Scientist: The target is a DUF3783 domain-containing protein from Pectinatus: MDKRKEEKILLYNFSDEEYLNQISGIFKALRIQVVILKPEDYCQKIGYLLKLPGFSVVERDEDKDFDFNHEVLVFYNIKNKRLDEVLKKLRNADIEIIYKAVVTPLNRFWSLERLCLSIQKEHGYILEQKSKNE

The starting nanobody, numbered sequentially along its chain, is: QLQLVESGGGLVQPGGSLRLSCAASGFIFTLFDMAWVRQPHGKGLEYIATIDPITNAAYYSDSVKGRFTISRDNAKNTLYLQMNSLKPEDTAMYYCARLTVNIDLGYMYKGQGTQVTVSS

Predicted starting complex, target first:
């Protein structure tokens, strides 16, 4: 049972500083902790980036790079009603971030790279399902 | 149509064992993490085990670690939970769940559940 309700959102691959500040401001106004990730964080476990206990830093492979050209939001400990409120605020501000993920008991052990690729794969599944319904 | 159908629940004495099964259909089983969650009467849902579709890496809550084993058979689209050394505290409705990371798919789809009752 988690008695602490520490809400966090990780922001990854925001290259436009003004846009990043706008989005961060919306989350901060909702009293959600904003964590701005660096490009090199792709190799780190989600749990480490969230500062959860039991997670250690991962040594970066200098021969590897991760080129993921999409803005990503990662939602931690934000319950359904609260999550609906966040999503509504984004829509009202005309903010469209396609790749939005939630942290689960298992994916907190994934690298950020793997999480990004999984969001992308699941998005492709959504598009395929829409195509089948036409 | 997406479906998760749990089976294998029942009444068992403390120290006993049960094996739960979950038949999945209507989605690409190998794309998603699968989980078992439980809900004791009058209480909230508790994640108890999850399993990675690619690596078969598993997470267990502290309350079941060492006693329960999650597994999946991708050829049969079936998820399993082996429950050993059962305790009265394990009494709950047990649900098979498909987990997603992408918010636009939701975060969880669960079946109707199967009741496990551990009682003398």

Colleague: All structures and binding effects here are predicted rather than measured.

Scientist: What does I103V do? Binder Ile103 rests against target Phe75, Lys100, Ala101 and Val102, and pairs with the Lys100 backbone.

Colleague: Predicted binding is essentially unchanged. Valine keeps the backbone hydrogen bond and trades target Val102 for Leu87, so a smaller branched hydrocarbon seems to fit. The start remains the working design.

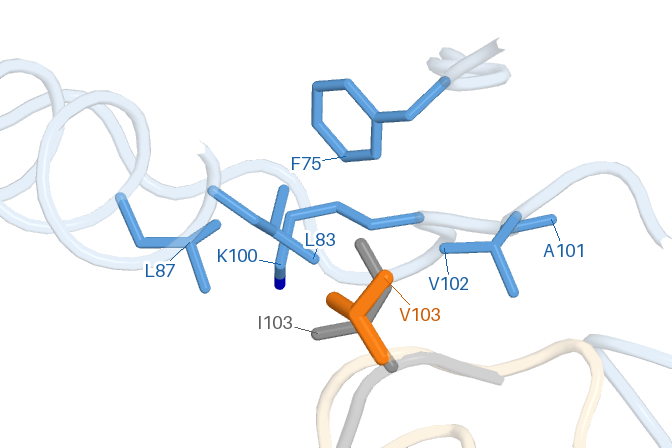
I103V is shown with the old side chain gray, the new one orange, and target residues, including Phe75, Leu87 and Lys100, blue. Throughout, dashed lines are the polar contacts of just the one model drawn; the text follows the consensus of the predictions, so the two can differ.

Scientist: And Y59F, where the binder's tyrosine touches target Phe109?

Colleague: The modelled interface holds level, so tyrosine stays. Phenylalanine meets target Pro105 instead, and the hydroxyl appears dispensable.

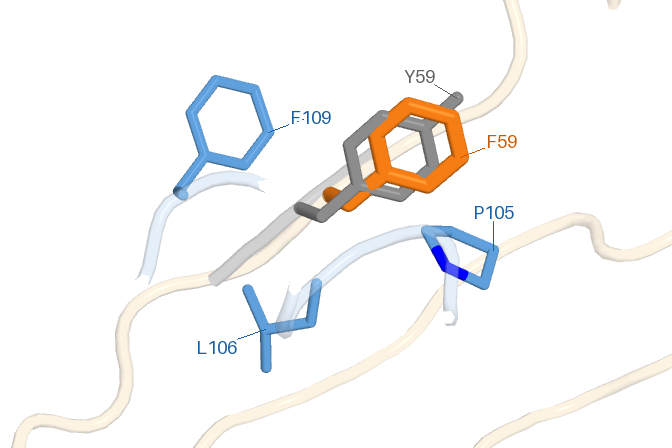
Y59F is shown with target Pro105, Leu106 and Phe109.

Scientist: Binder Asp52 forms a salt bridge with target Arg114. What about D52W?

Colleague: It is predicted to bind about as tightly, and is not kept. Tryptophan lies against Arg114, perhaps making up for the lost charge pair with aromatic contact.

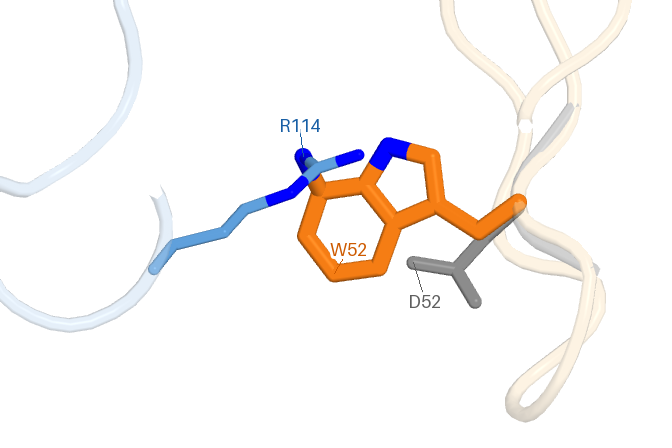
D52W is shown beside target Arg114, with the old binder laid onto the new pose.

Scientist: How does N102F fare? Binder Asn102 touches target Ile119 and Glu122, and hydrogen-bonds to the Ile119 backbone.

Colleague: Predicted binding hardly moves, so asparagine stays. The ring loses that bond but adds contact with target Ile98, His123 and Ile126, plausibly an even exchange.

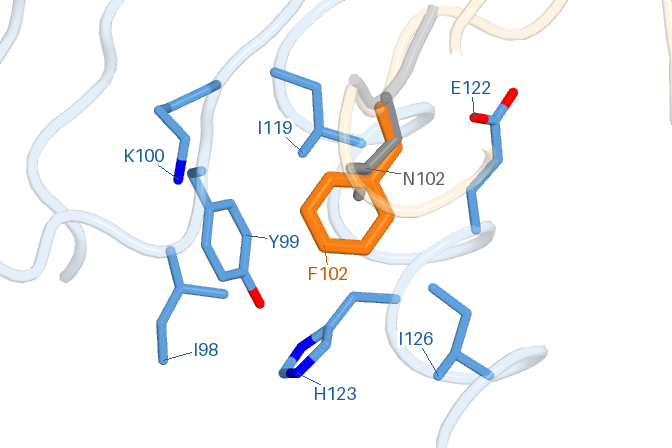
N102F is shown among target Ile98, Ile119, Glu122, His123 and Ile126.

Scientist: What about G26N? That binder glycine only grazes target Tyr125.

Colleague: The modelled interface is much the same, and glycine is retained. Asparagine finds no lasting partner, which suggests a peripheral position.

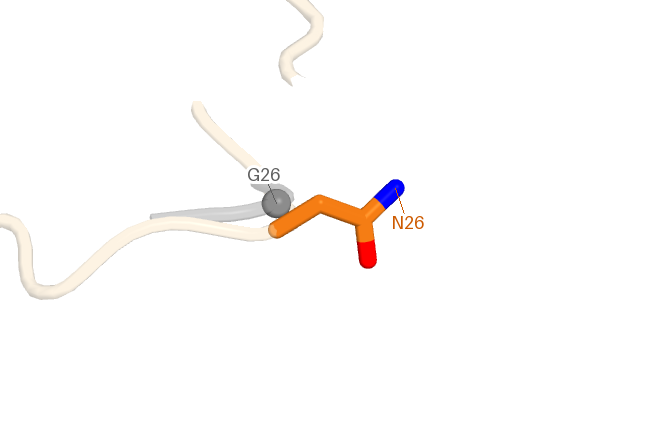
G26N is shown with no target residue close enough to draw.

Scientist: D52Y+I103W changes both the binder aspartate paired with target Arg114 and the isoleucine beside target Phe75 and Val102. What happens?

Colleague: The pair is predicted to destabilize the complex severely and is dropped. The binder cannot be placed reliably, so its contacts are unknown. Tryptophan may be too bulky for the space around 103, but neither substitution is tested alone.

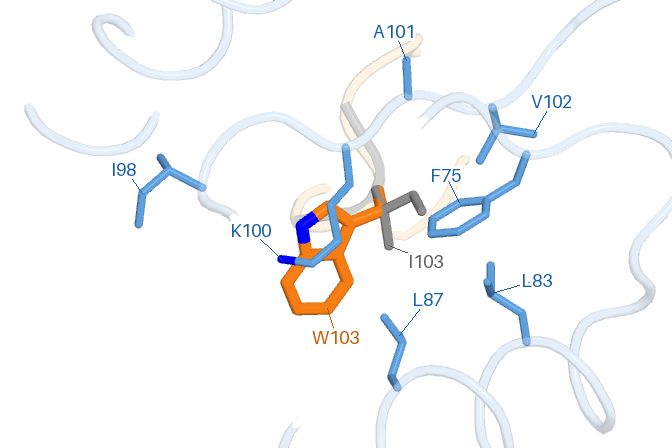
I103W is shown with target Phe75, Leu83, Leu87, Lys100 and Val102.

Scientist: And T50N, where the binder's threonine leans on target Leu106?

Colleague: There is no appreciable change in predicted binding, so threonine stays. Asparagine touches the same leucine, and either small side chain seems adequate.

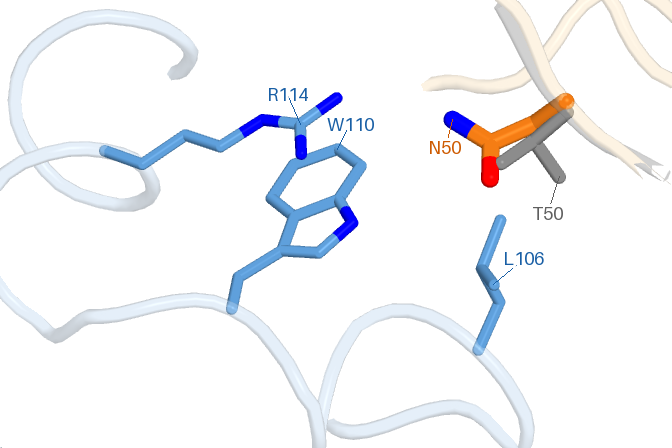
T50N is shown with target Leu106, Trp110 and Arg114, with the old binder laid onto the new pose.

Scientist: What does I28L+I103V give? Binder Ile28 touches target Tyr125, while Ile103 sits by target Phe75 and the Lys100 to Val102 strand.

Colleague: Predicted binding is comparable, and the working design stands. Leu28 keeps the Tyr125 contact and adds a backbone hydrogen bond to it, while Val103 exchanges target Phe75 for Leu83 and Leu87. Both positions remain hydrophobic, which probably explains the tolerance.

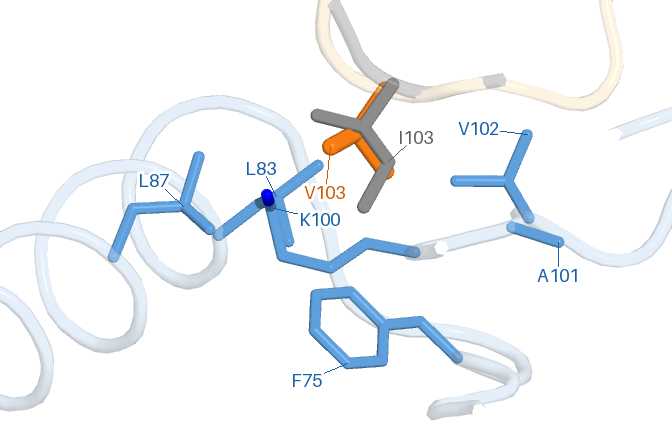
I103V is shown with target Phe75, Leu83, Leu87 and Val102.

Scientist: Binder Tyr107 just brushes target Asn80 and Val102. What about Y107L?

Colleague: The modelled interface improves, and Y107L enters the working design. Leucine settles against target Val102, whose nonpolar side chain may suit a compact hydrocarbon better than a long, polar-tipped ring.

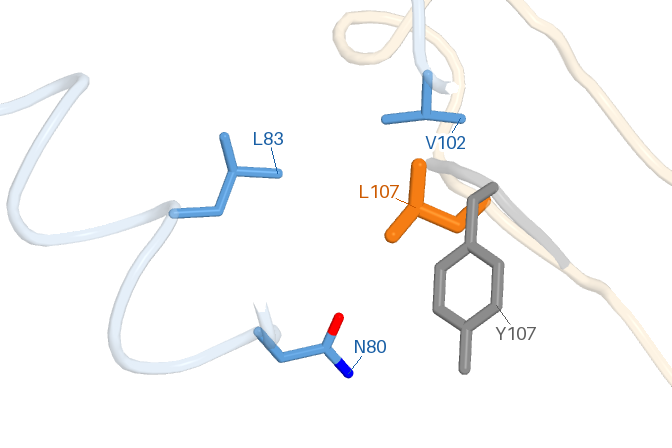
Y107L is shown with target Asn80, Leu83 and Val102.

Scientist: How about T100E+V101D? Binder Thr100 now skims target Val102, Thr104 and Glu122. Binder Val101 pairs with the target's Val102 backbone and touches its Asn107, Trp110, Leu115, Ser118 and Ile119.

Colleague: Predicted binding is far weaker, so neither is kept. No dependable binding arrangement emerges. Burying a carboxylate among hydrophobic residues is costly, and target Glu122 could repel either acid, but the two effects cannot be separated.

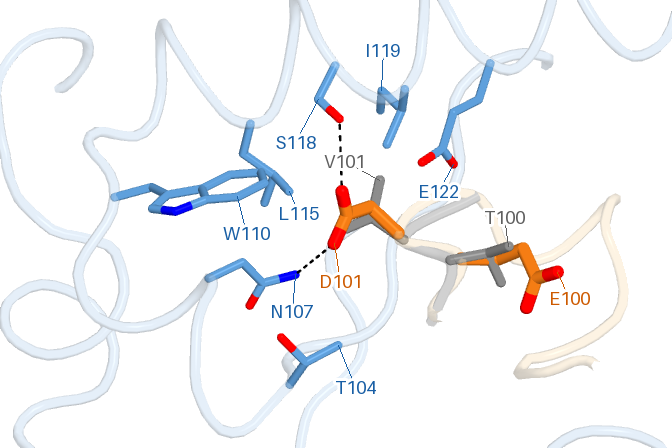
T100E+V101D is shown with target Thr104, Trp110, Leu115, Ile119 and Glu122.

Scientist: And V101L, at that same binder valine beside target Trp110, Leu115 and Ile119?

Colleague: This variant is predicted to bind much more tightly and becomes the working design. Leucine preserves the backbone bonds and hydrophobic neighbors, leaves target Asn107 and lies against Glu122. Its extra carbon probably fills the site better. Elsewhere, binder Phe27 reaches target Tyr125, and binder Ile28 and Asp52 gain hydrogen bonds to target Tyr125 and Trp110, respectively. Binder Tyr47 and Asn102 give up some contact.

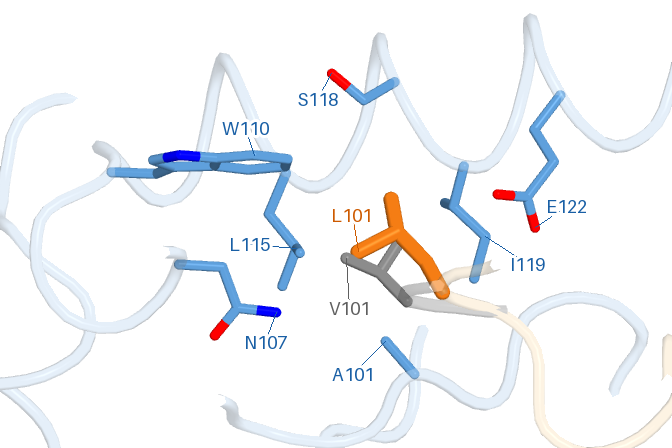
V101L is shown among target Trp110, Leu115, Ser118, Ile119 and Glu122.

Scientist: Binder Leu105 lies against target Glu122 and Ile126. What does L105Y do?

Colleague: The modelled interface neither improves nor deteriorates appreciably, so leucine stays. Tyrosine keeps the Ile126 contact and hydrogen-bonds to target His123. However, binder Leu101 trades target Trp110 and Leu115 for Ala101, possibly cancelling any gain.

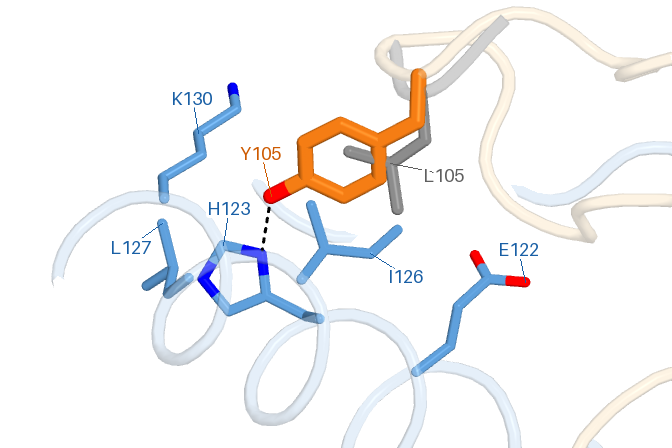
L105Y is shown with target Glu122, His123 and Ile126.

Scientist: What about D33M+P53N? Binder Asp33 makes only glancing contact with target Leu106 and Trp110, as binder Pro53 does with target Arg114.

Colleague: Together they are predicted to stabilize the complex, and both join the working design. Methionine rests on Leu106 and Trp110, and asparagine hydrogen-bonds to Arg114. A flexible nonpolar chain suits the former patch and an amide oxygen suits the arginine, so either or both could be responsible.

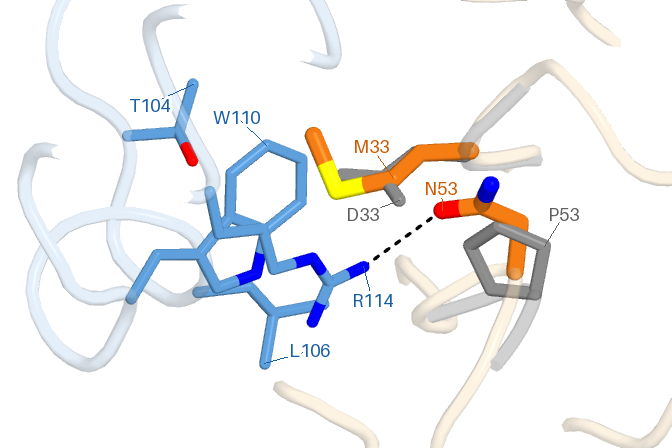
D33M+P53N is shown with target Thr104, Leu106, Trp110 and Arg114.

Scientist: Binder Leu105 now touches target His123 and Ile126. How does L105F compare?

Colleague: Predicted binding is about equal, and leucine remains. Phenylalanine also reaches target Leu127, while binder Asp104 loses its packing against target Lys100. A larger side chain seems to fit without helping.

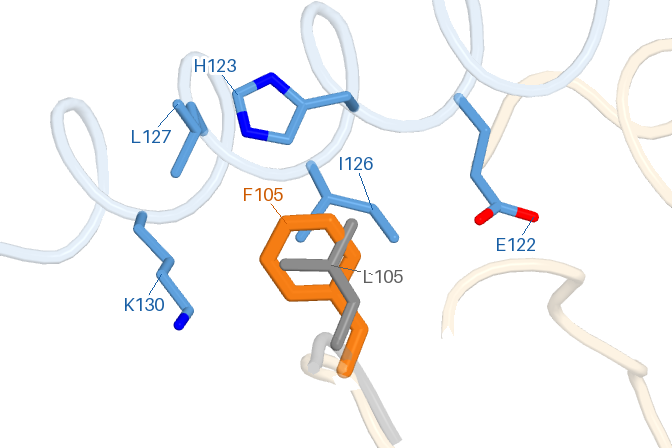
L105F is shown with target His123, Ile126 and Leu127.

Scientist: And I103Q? Binder Ile103 currently nestles among target Phe75, Leu83, Leu87, Lys100 and Val102.

Colleague: The modelled interface deteriorates, so isoleucine stays. Glutamine keeps the backbone bond to Lys100 but loses Phe75 and Val102. Target Val102 also loses its backbone bond with binder Leu101 and its contact with binder Leu107. A polar amide probably sits poorly in this hydrophobic pocket and unsettles the surrounding loop.

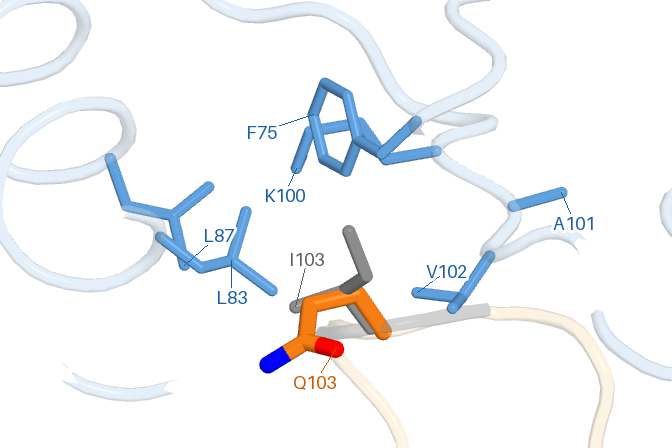
I103Q is shown with target Phe75, Leu83, Leu87, Lys100 and Val102.

Scientist: Which design comes out best overall?

Colleague: The one carrying D33M+P53N+V101L+Y107L, with a confidently modelled interface and far stronger predicted binding than the start: QLQLVESGGGLVQPGGSLRLSCAASGFIFTLFMMAWVRQPHGKGLEYIATIDNITNAAYYSDSVKGRFTISRDNAKNTLYLQMNSLKPEDTAMYYCARLTLNIDLGLMYKGQGTQVTVSS

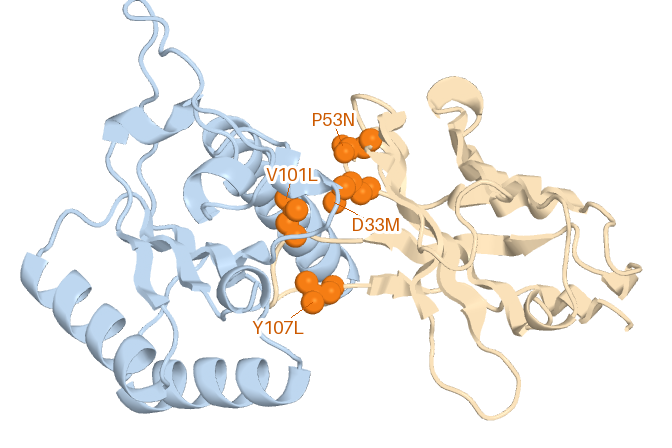
The final complex is shown with the target pale blue, the binder pale orange and the side chains that differ from the start as orange spheres.

Scientist: So what does this target want from a binder?

Colleague: The predictions favor a binder loop that pairs its backbone with target Lys100 and Val102 and anchors itself with aliphatic side chains. That means leucine at 101 against target Trp110, Leu115 and Ile119, isoleucine or valine at 103 near target Phe75 and Leu87, and leucine at 107 on target Val102.

Around that core, they favor binder Met33 and Asn53 as a pair, offering nonpolar contact to target Leu106 and Trp110 and a polar partner to Arg114. Hydrophobic binder residues at 27, 28, 31 and 32 cover target Tyr125. The aromatic substitutions tried singly at 52, 59, 102 and 105 bring no predicted gain. The things to avoid are a polar residue like glutamine at 103, acids together at 100 and 101, and bulky rings together at 52 and 103.